# Variants of a helical minibinder against an ArsR family regulator

The binder covered two adjoining surfaces of an ArsR family transcriptional regulator from Actinomycetes: a helical face, where arginine and lysine flanked small nonpolar residues, and a pair of strands joined by a short loop.

Target sequence: MTTSPPGNGPGDLGDLGDLSGDELVRVLATLANPHRLRVVAALARERMYVSELARALGISRALLQVHLRKLEAAGLVTARVEVSQDGKAMKFYEVNRFAIELTPEAVEAAERTLTPPGDGPGGETKGSK

Starting binder sequence, 63 residues: SPEKERLLRTILRLEILVLRIADIAYDIMEALNVSDGEIDSFQRGIDSINDALEEIRDEVEAQ

Predicted structure:
Amino acid sequence: MTTSPPGNGPGDLGDLGDLSGDELVRVLATLANPHRLRVVAALARERMYVSELARALGISRALLQVHLRKLEAAGLVTARVEVSQDGKAMKFYEVNRFAIELTPEAVEAAERTLTPPGDGPGGETKGSK
Amino acid sequence: SPEKERLLRTILRLEILVLRIADIAYDIMEALNVSDGEIDSFQRGIDSINDALEEIRDEVEAQ
């Protein structure tokens, strides 16, 4: 039996039929980090301010900000800015709902939409990460 | 007062701009594999700006 998780909509990653191969690689690479898994797990309970989240995870706010930016770029979390009762701008994050079924068959389907290696003769990758 | 309210709104706009600028910097630092120490140094600069904005807010609210 095949069912889609409830709550699929804009920003939801849904089943693998909604992701290209390149998007799947990006999501998996993003989740392959213990800090980022812990961030997602904490936000699954409720949305949190950045300062609260850093304290809960025991990492610096600077490191957390970098992880949150990467999670957001992969579509896994969303940032919002609200005004506190003191009148201050406060940034918080919430998780985007997602469910990924990862099987050899799902990987086979995703492979069909991967960007091919290289760009042909003379193509090369530059830069650092 | 209307002037007080205008100043408070300006401070809020600056805080939002600082958040937006910081996000761009975090993206760049991640892309360039900047060290954790340099990212921490950047964060301390951001904290200093926000501390100054809070001090200004406190002065405006005390008027």

All structures were modeled, and every effect on binding is a prediction derived from them rather than a measurement. Each candidate was made from, and compared with, the best design so far. Changes always refer to binder residues.

## Candidate 1

The predicted effect of Asp23Glu with Asn33Gly on binding was unfavorable. Asp23, in the binder's first helix, had formed salt bridges with target Arg69 and Lys91, whereas loop residue Asn33 had no stable contact. The candidate could not be placed reliably on the target. Glutamate may have positioned the charge poorly, or glycine may have loosened the loop.

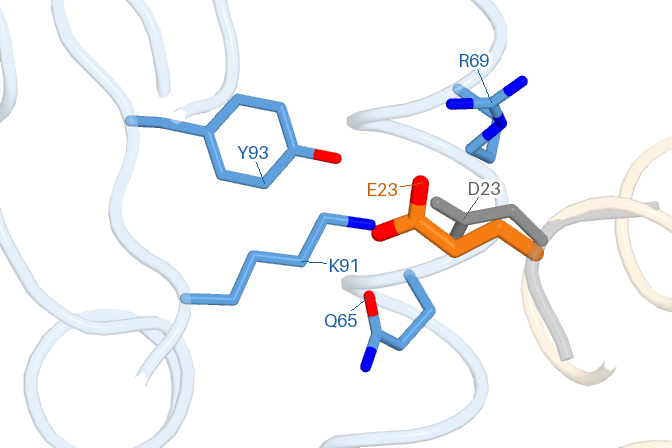
Asp23Glu is overlaid on the earlier pose, with the old side chain gray, the new one orange, and target Gln65, Arg69, Lys91 and Tyr93 blue. Here and below, any dashes link polar atoms that lie close in one sampled model; the text follows the consensus of the predictions, so the two can differ.

## Candidate 2

With Glu30Ile, the binder was expected to bind much more tightly. In the first helix, Glu30 had rested against target Val66 and paired with Lys70. Isoleucine gave up the salt bridge but touched both residues and Arg69, while binder Tyr26 gained contact with Val66. The valine and the hydrocarbon stems of the basic residues apparently suited a nonpolar partner. The change was carried forward.

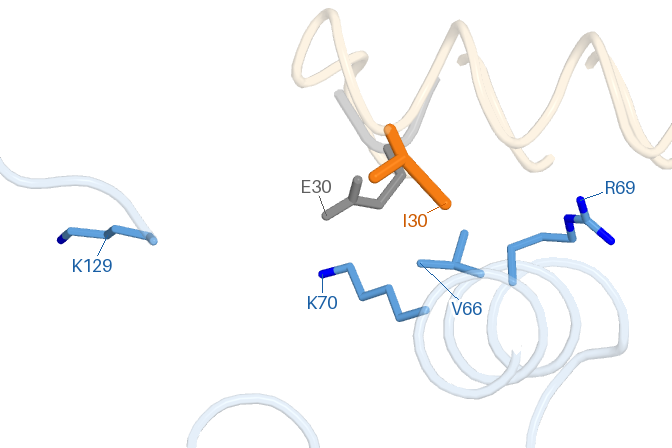
Glu30Ile is shown with target Val66, Arg69 and Lys70.

## Candidate 3

Following Glu15Lys and Glu54Leu, predicted affinity fell sharply. Binder Glu15 had hydrogen-bonded to the backbone of target Ala89, and Glu54, in the second helix, had paired with target Lys88. No dependable binding arrangement emerged. Removing two carboxylates and adding a positive charge probably suited these lysine-bearing strands poorly.

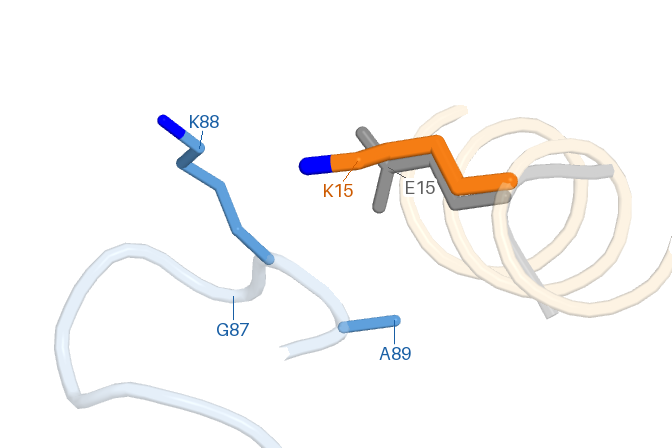
Glu15Lys is overlaid on the earlier pose beside target Gly87, Lys88 and Ala89.

## Candidate 4

The computed effect of Asp27Glu with Ile30Glu was strongly unfavorable. Binder Asp27 had formed a salt bridge with target Arg69, next to the Val66 patch covered by Ile30. The new complex was uncertain. Undoing the isoleucine gain of candidate 2 probably contributed, but the cost of lengthening residue 27 could not be separated.

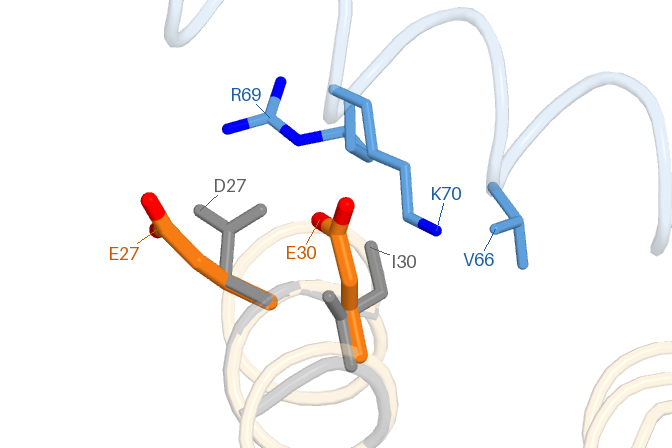
Ile30Glu and Asp27Glu are overlaid on the earlier pose near target Val66, Arg69 and Lys70.

## Candidate 5

With Leu19Lys, the binder was expected to bind far less tightly. Leu19, in the first helix, had lain against Val81 and Lys91 on the target strands, and the variant found no convincing placement. This single change plausibly both sacrificed nonpolar packing and brought like charges together.

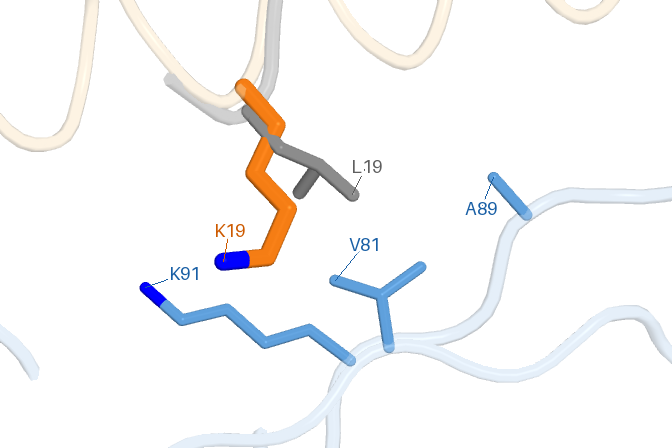
Leu19Lys is overlaid on the earlier pose beside target Val81, Ala89 and Lys91.

## Candidate 6

After Leu12His and Asp27Trp, modeled affinity decreased greatly. Binder Leu12 had covered target Val83 and Ala89, a nonpolar patch probably less suited to histidine. Tryptophan, meanwhile, could not reproduce the salt bridge from Asp27 to target Arg69. The new contacts were unresolved, and either change could have been responsible.

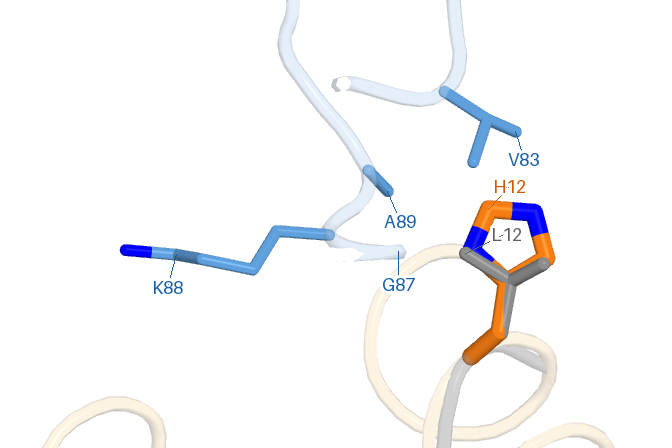
Leu12His is overlaid on the earlier pose near target Val83 and Ala89.

## Candidate 7

The prediction for Tyr26Leu with Asp27Trp was strongly unfavorable. Binder Tyr26 had spanned Gln65, Val66 and Arg69 on the target helix, with Asp27 complementing the arginine's charge. No trustworthy complex resulted. Shrinking one side chain while making its neighbor bulky and neutral may have spoiled both shape and charge matching.

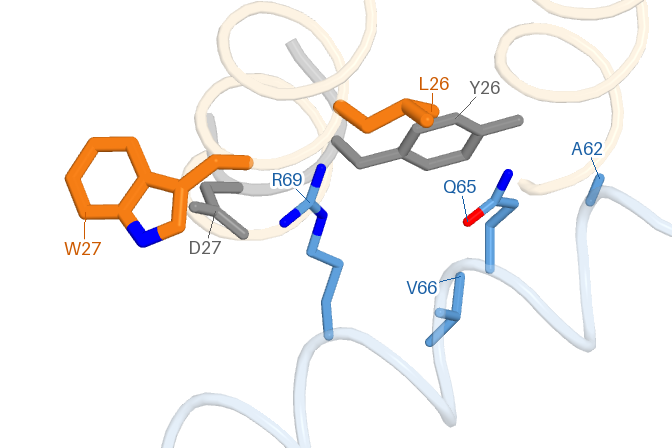
Tyr26Leu and Asp27Trp are shown with target Ala62, Gln65, Val66 and Arg69.

## Candidate 8

With Glu15Phe, much weaker binding was expected. Phenylalanine lost the hydrogen bond to the backbone of target Ala89 and made no lasting contact of its own. The binder shifted, separating its Leu12 from target Val83 and Ala89, and its Leu19 from Val81. The glutamate therefore appeared to hold the first helix in register with the strands.

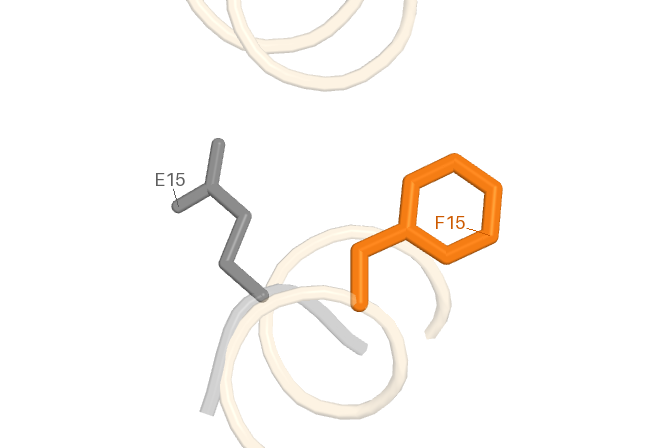
Glu15Phe is shown with the old binder overlaid on the new pose and no target residue near enough to draw.

## Candidate 9

Following Leu12Asp and Asp47Tyr, predicted affinity dropped steeply. The first change put a charge where leucine had met nonpolar target Val83 and Ala89. The other removed the second helix's salt bridge to target Arg61. Both were plausible liabilities, although the binder's position was too uncertain to examine them.

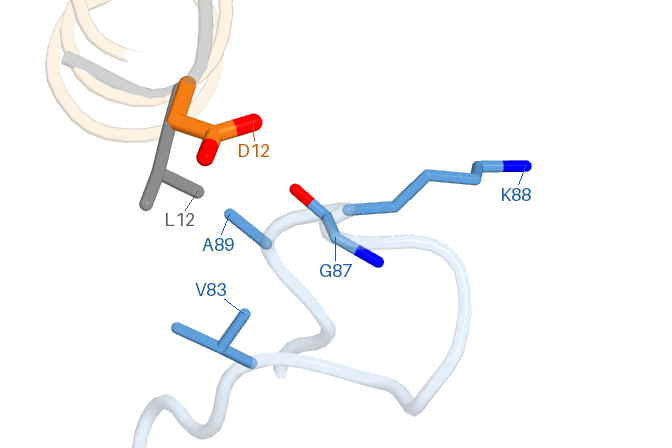
Leu12Asp is overlaid on the earlier pose beside target Val83 and Ala89.

## Candidate 10

The modeled effect of Asp27Ala with Arg57Met was highly unfavorable. Binder Arg57 had leaned on target Lys88 and hydrogen-bonded to the backbone of Gly87. Methionine's side chain could not donate that bond, and alanine offered no charge to target Arg69. The candidate lacked a reliable fit, and the two losses could not be weighed separately.

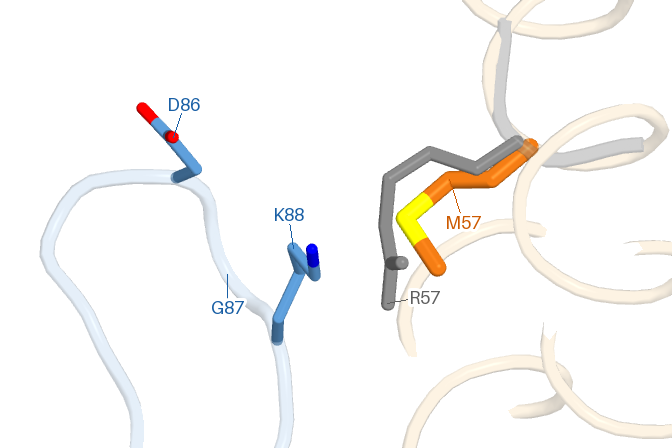
Arg57Met is overlaid on the earlier pose near target Asp86, Gly87 and Lys88.

## Candidate 11

With Ile16Met and Asp27Val, the binder was expected to hold much less tightly. Binder Ile16 had only grazed target Val81 and Ala89, whereas valine at 27 removed a salt bridge to target Arg69. That loss offered the simpler explanation, but it was not isolated and the complex was poorly defined.

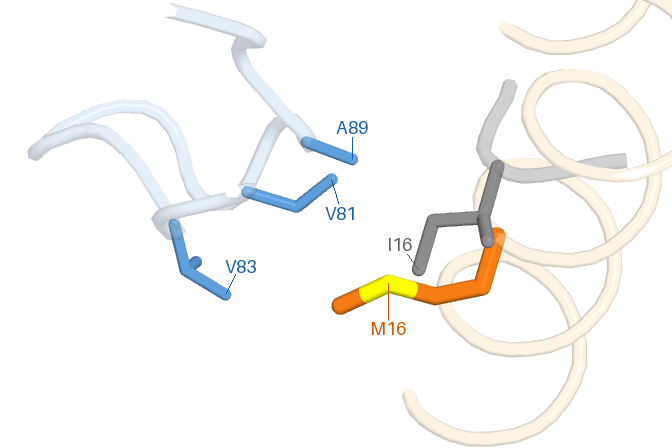
Ile16Met is shown with target Val81, Val83 and Ala89.

## Candidate 12

After Asp23Trp and Arg57Tyr, computed affinity declined sharply. Binder Asp23 had bridged target Arg69 and Lys91, and Arg57 had engaged target Gly87 and Lys88. No credible placement was obtained. Large neutral rings probably substituted poorly for these polar interactions, and tryptophan may also have crowded the interface.

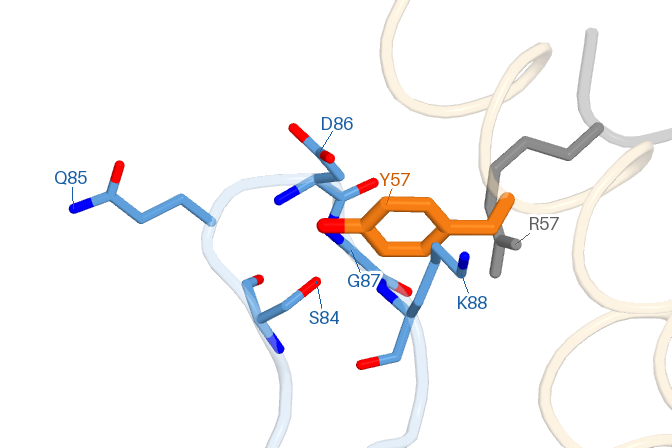
Arg57Tyr is overlaid on the earlier pose beside target Ser84 through Lys88.

## Candidate 13

The predicted effect of Asp40Glu with Glu54Asp was favorable. In the second helix, Asp40 had scarcely reached target Ser60 and Ala62; the longer glutamate hydrogen-bonded to Ser60 and settled against Ala62. Binder Asp54 preserved the salt bridge to target Lys88, although Arg57 lost its bond to target Gly87. Added reach at 40 may have helped, but neither change was tested alone. Both were carried forward.

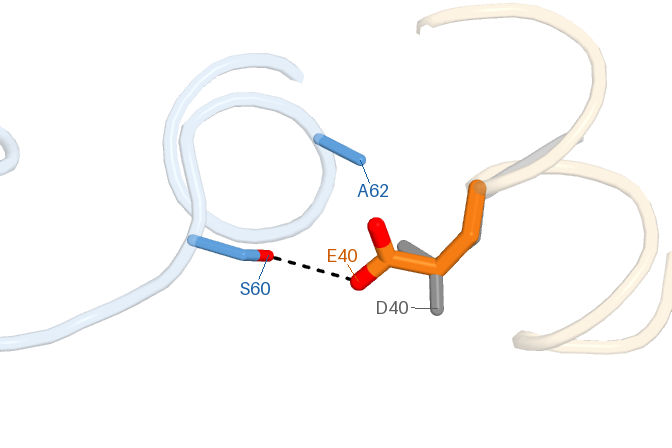
Asp40Glu is shown with target Ser60 and Ala62.

## Candidate 14

With Asp27Ala and Ile30Tyr, far looser binding was expected. Alanine removed an acidic partner of target Arg69, while tyrosine may have been too large for the site that isoleucine had occupied among target Val66, Arg69 and Lys70. The modeled arrangement was too doubtful to confirm either explanation.

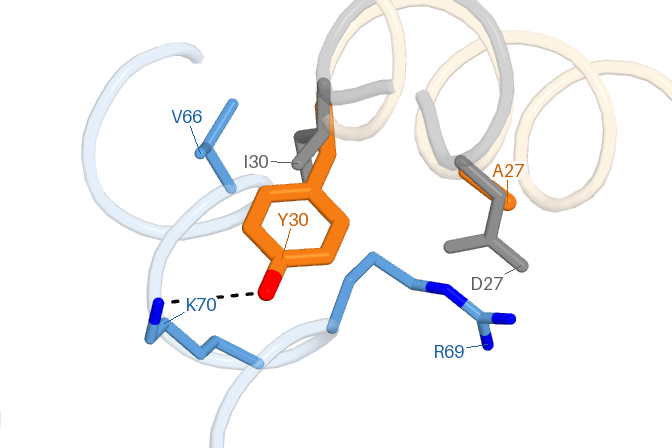
Ile30Tyr and Asp27Ala are shown with target Val66, Arg69 and Lys70.

## Candidate 15

Following Leu19Val and Tyr26Leu, predicted affinity decreased greatly. Valine retained target Lys91 but lost Val81, and leucine retained target Gln65 and Arg69 but lost Ala62 and Val66. Binder Ile30 also parted from target Lys70. Binder Ile39 and Arg57 regained contacts with target Ala62 and Gly87, respectively, apparently too little to offset the reduced coverage by the first helix.

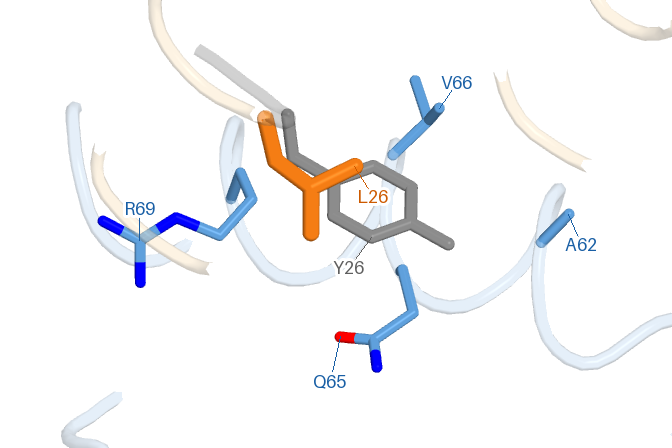
Tyr26Leu is shown with target Ala62, Gln65, Val66 and Arg69.

## Candidate 16

The computed effect of Leu12Phe with Ile16Val was unfavorable. Phenylalanine kept target Val83 and Ala89 and added Lys88, while residue 16 still only brushed target Val81 and Ala89. Binder Arg57 recovered its hydrogen bond to target Gly87. These contacts did not explain the decline.

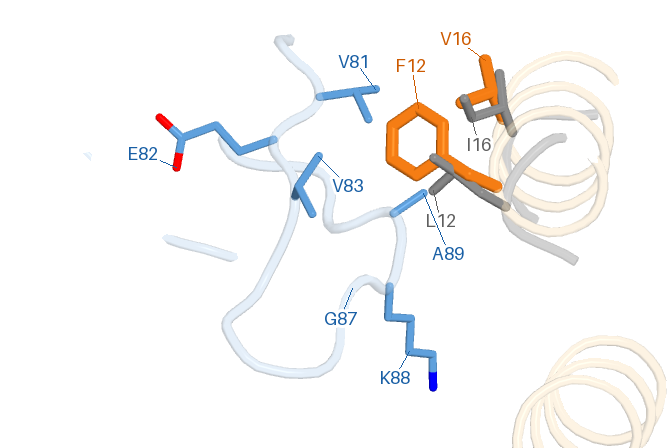
Leu12Phe and Ile16Val are shown with target Val81, Val83, Lys88 and Ala89.

## Candidate 17

With Glu15Ile and Asp54Asn, the binder was expected to bind much more weakly. Isoleucine's side chain could not hydrogen-bond to the backbone of target Ala89, and asparagine lacked the charge that had paired with target Lys88. No well-defined complex emerged. The outcome was consistent with candidate 8, although the change at 54 may have contributed.

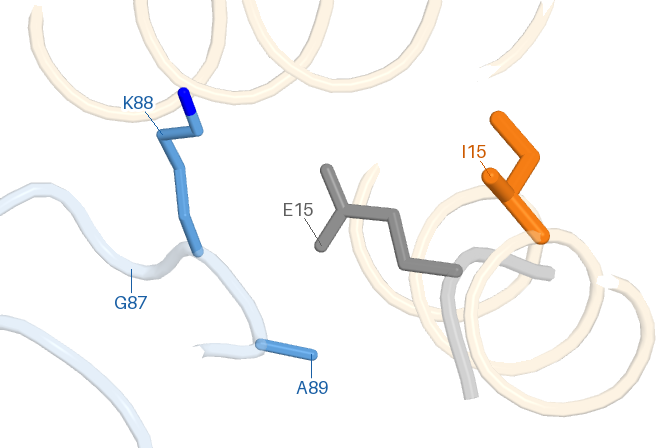
Glu15Ile is overlaid on the earlier pose near target Gly87, Lys88 and Ala89.

## Candidate 18

After Ile16Phe and Ile30Glu, modeled affinity fell steeply. Phenylalanine added bulk at a position of marginal contact with target Val81 and Ala89, and glutamate returned a charge to the target's Val66 patch. The binder's placement was uncertain, but candidate 2 suggested that the reversal at 30 bore part of the cost.

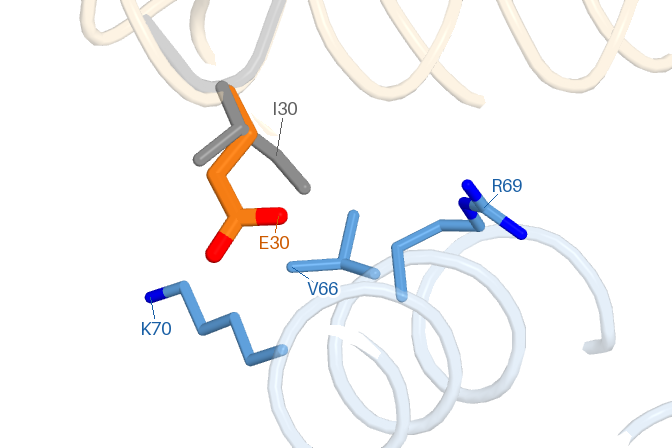
Ile30Glu is overlaid on the earlier pose beside target Val66, Arg69 and Lys70.

## Candidate 19

The prediction for Ile39Tyr with Glu61Lys was favorable. In the second helix, tyrosine maintained contact with target Val66, and nearby Gln43 gained contact with target Arg61. Binder Glu61 had hardly met target Asp86, whereas lysine hydrogen-bonded to that loop residue's backbone. The new bond, relief of charge repulsion or a broader aromatic surface could each have helped. Both changes were retained.

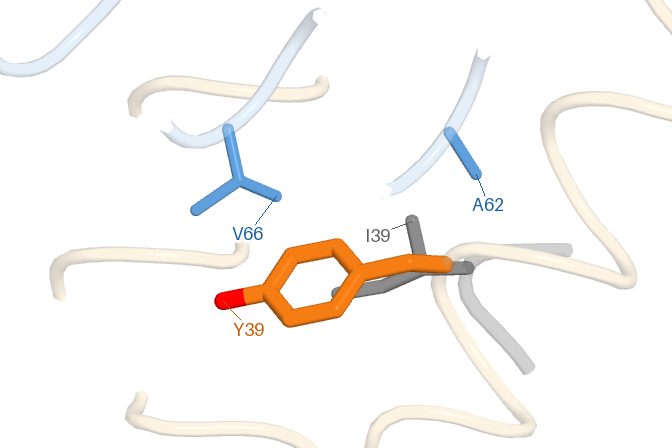
Ile39Tyr is shown with target Ala62 and Val66.

## Final design and target preferences

Candidate 19 ranked best overall, with predicted binding far better than that of the start. It combined Glu30Ile, Ile39Tyr, Asp40Glu, Glu54Asp and Glu61Lys.

Final binder sequence: SPEKERLLRTILRLEILVLRIADIAYDIMIALNVSDGEYESFQRGIDSINDALDEIRDEVKAQ

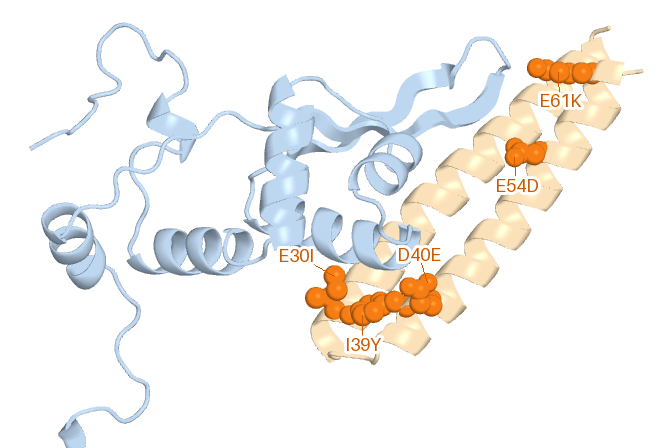
The final complex is shown with the target pale blue, the binder pale orange, and side chains differing from the start as orange spheres.

The predictions favored nonpolar packing interspersed with acids facing the target's basic residues. Single changes gave the clearest support to binder Ile30 over target Val66, Leu19 against target Val81 and Lys91, and Glu15 bonded to the backbone of target Ala89.

Paired changes suggested keeping binder Leu12 and Tyr26 for packing, with aspartates at 23 and 27 facing target Arg69, at 47 facing Arg61, and at 54 facing Lys88. They also favored binder Tyr39 at target Val66, Glu40 reaching Ser60, and Lys61 reaching Asp86. The predictions argued against charges at binder positions 12, 19 and 30, smaller side chains at 19 and 26 together, and removal of the acids at 15, 23, 27, 47 and 54.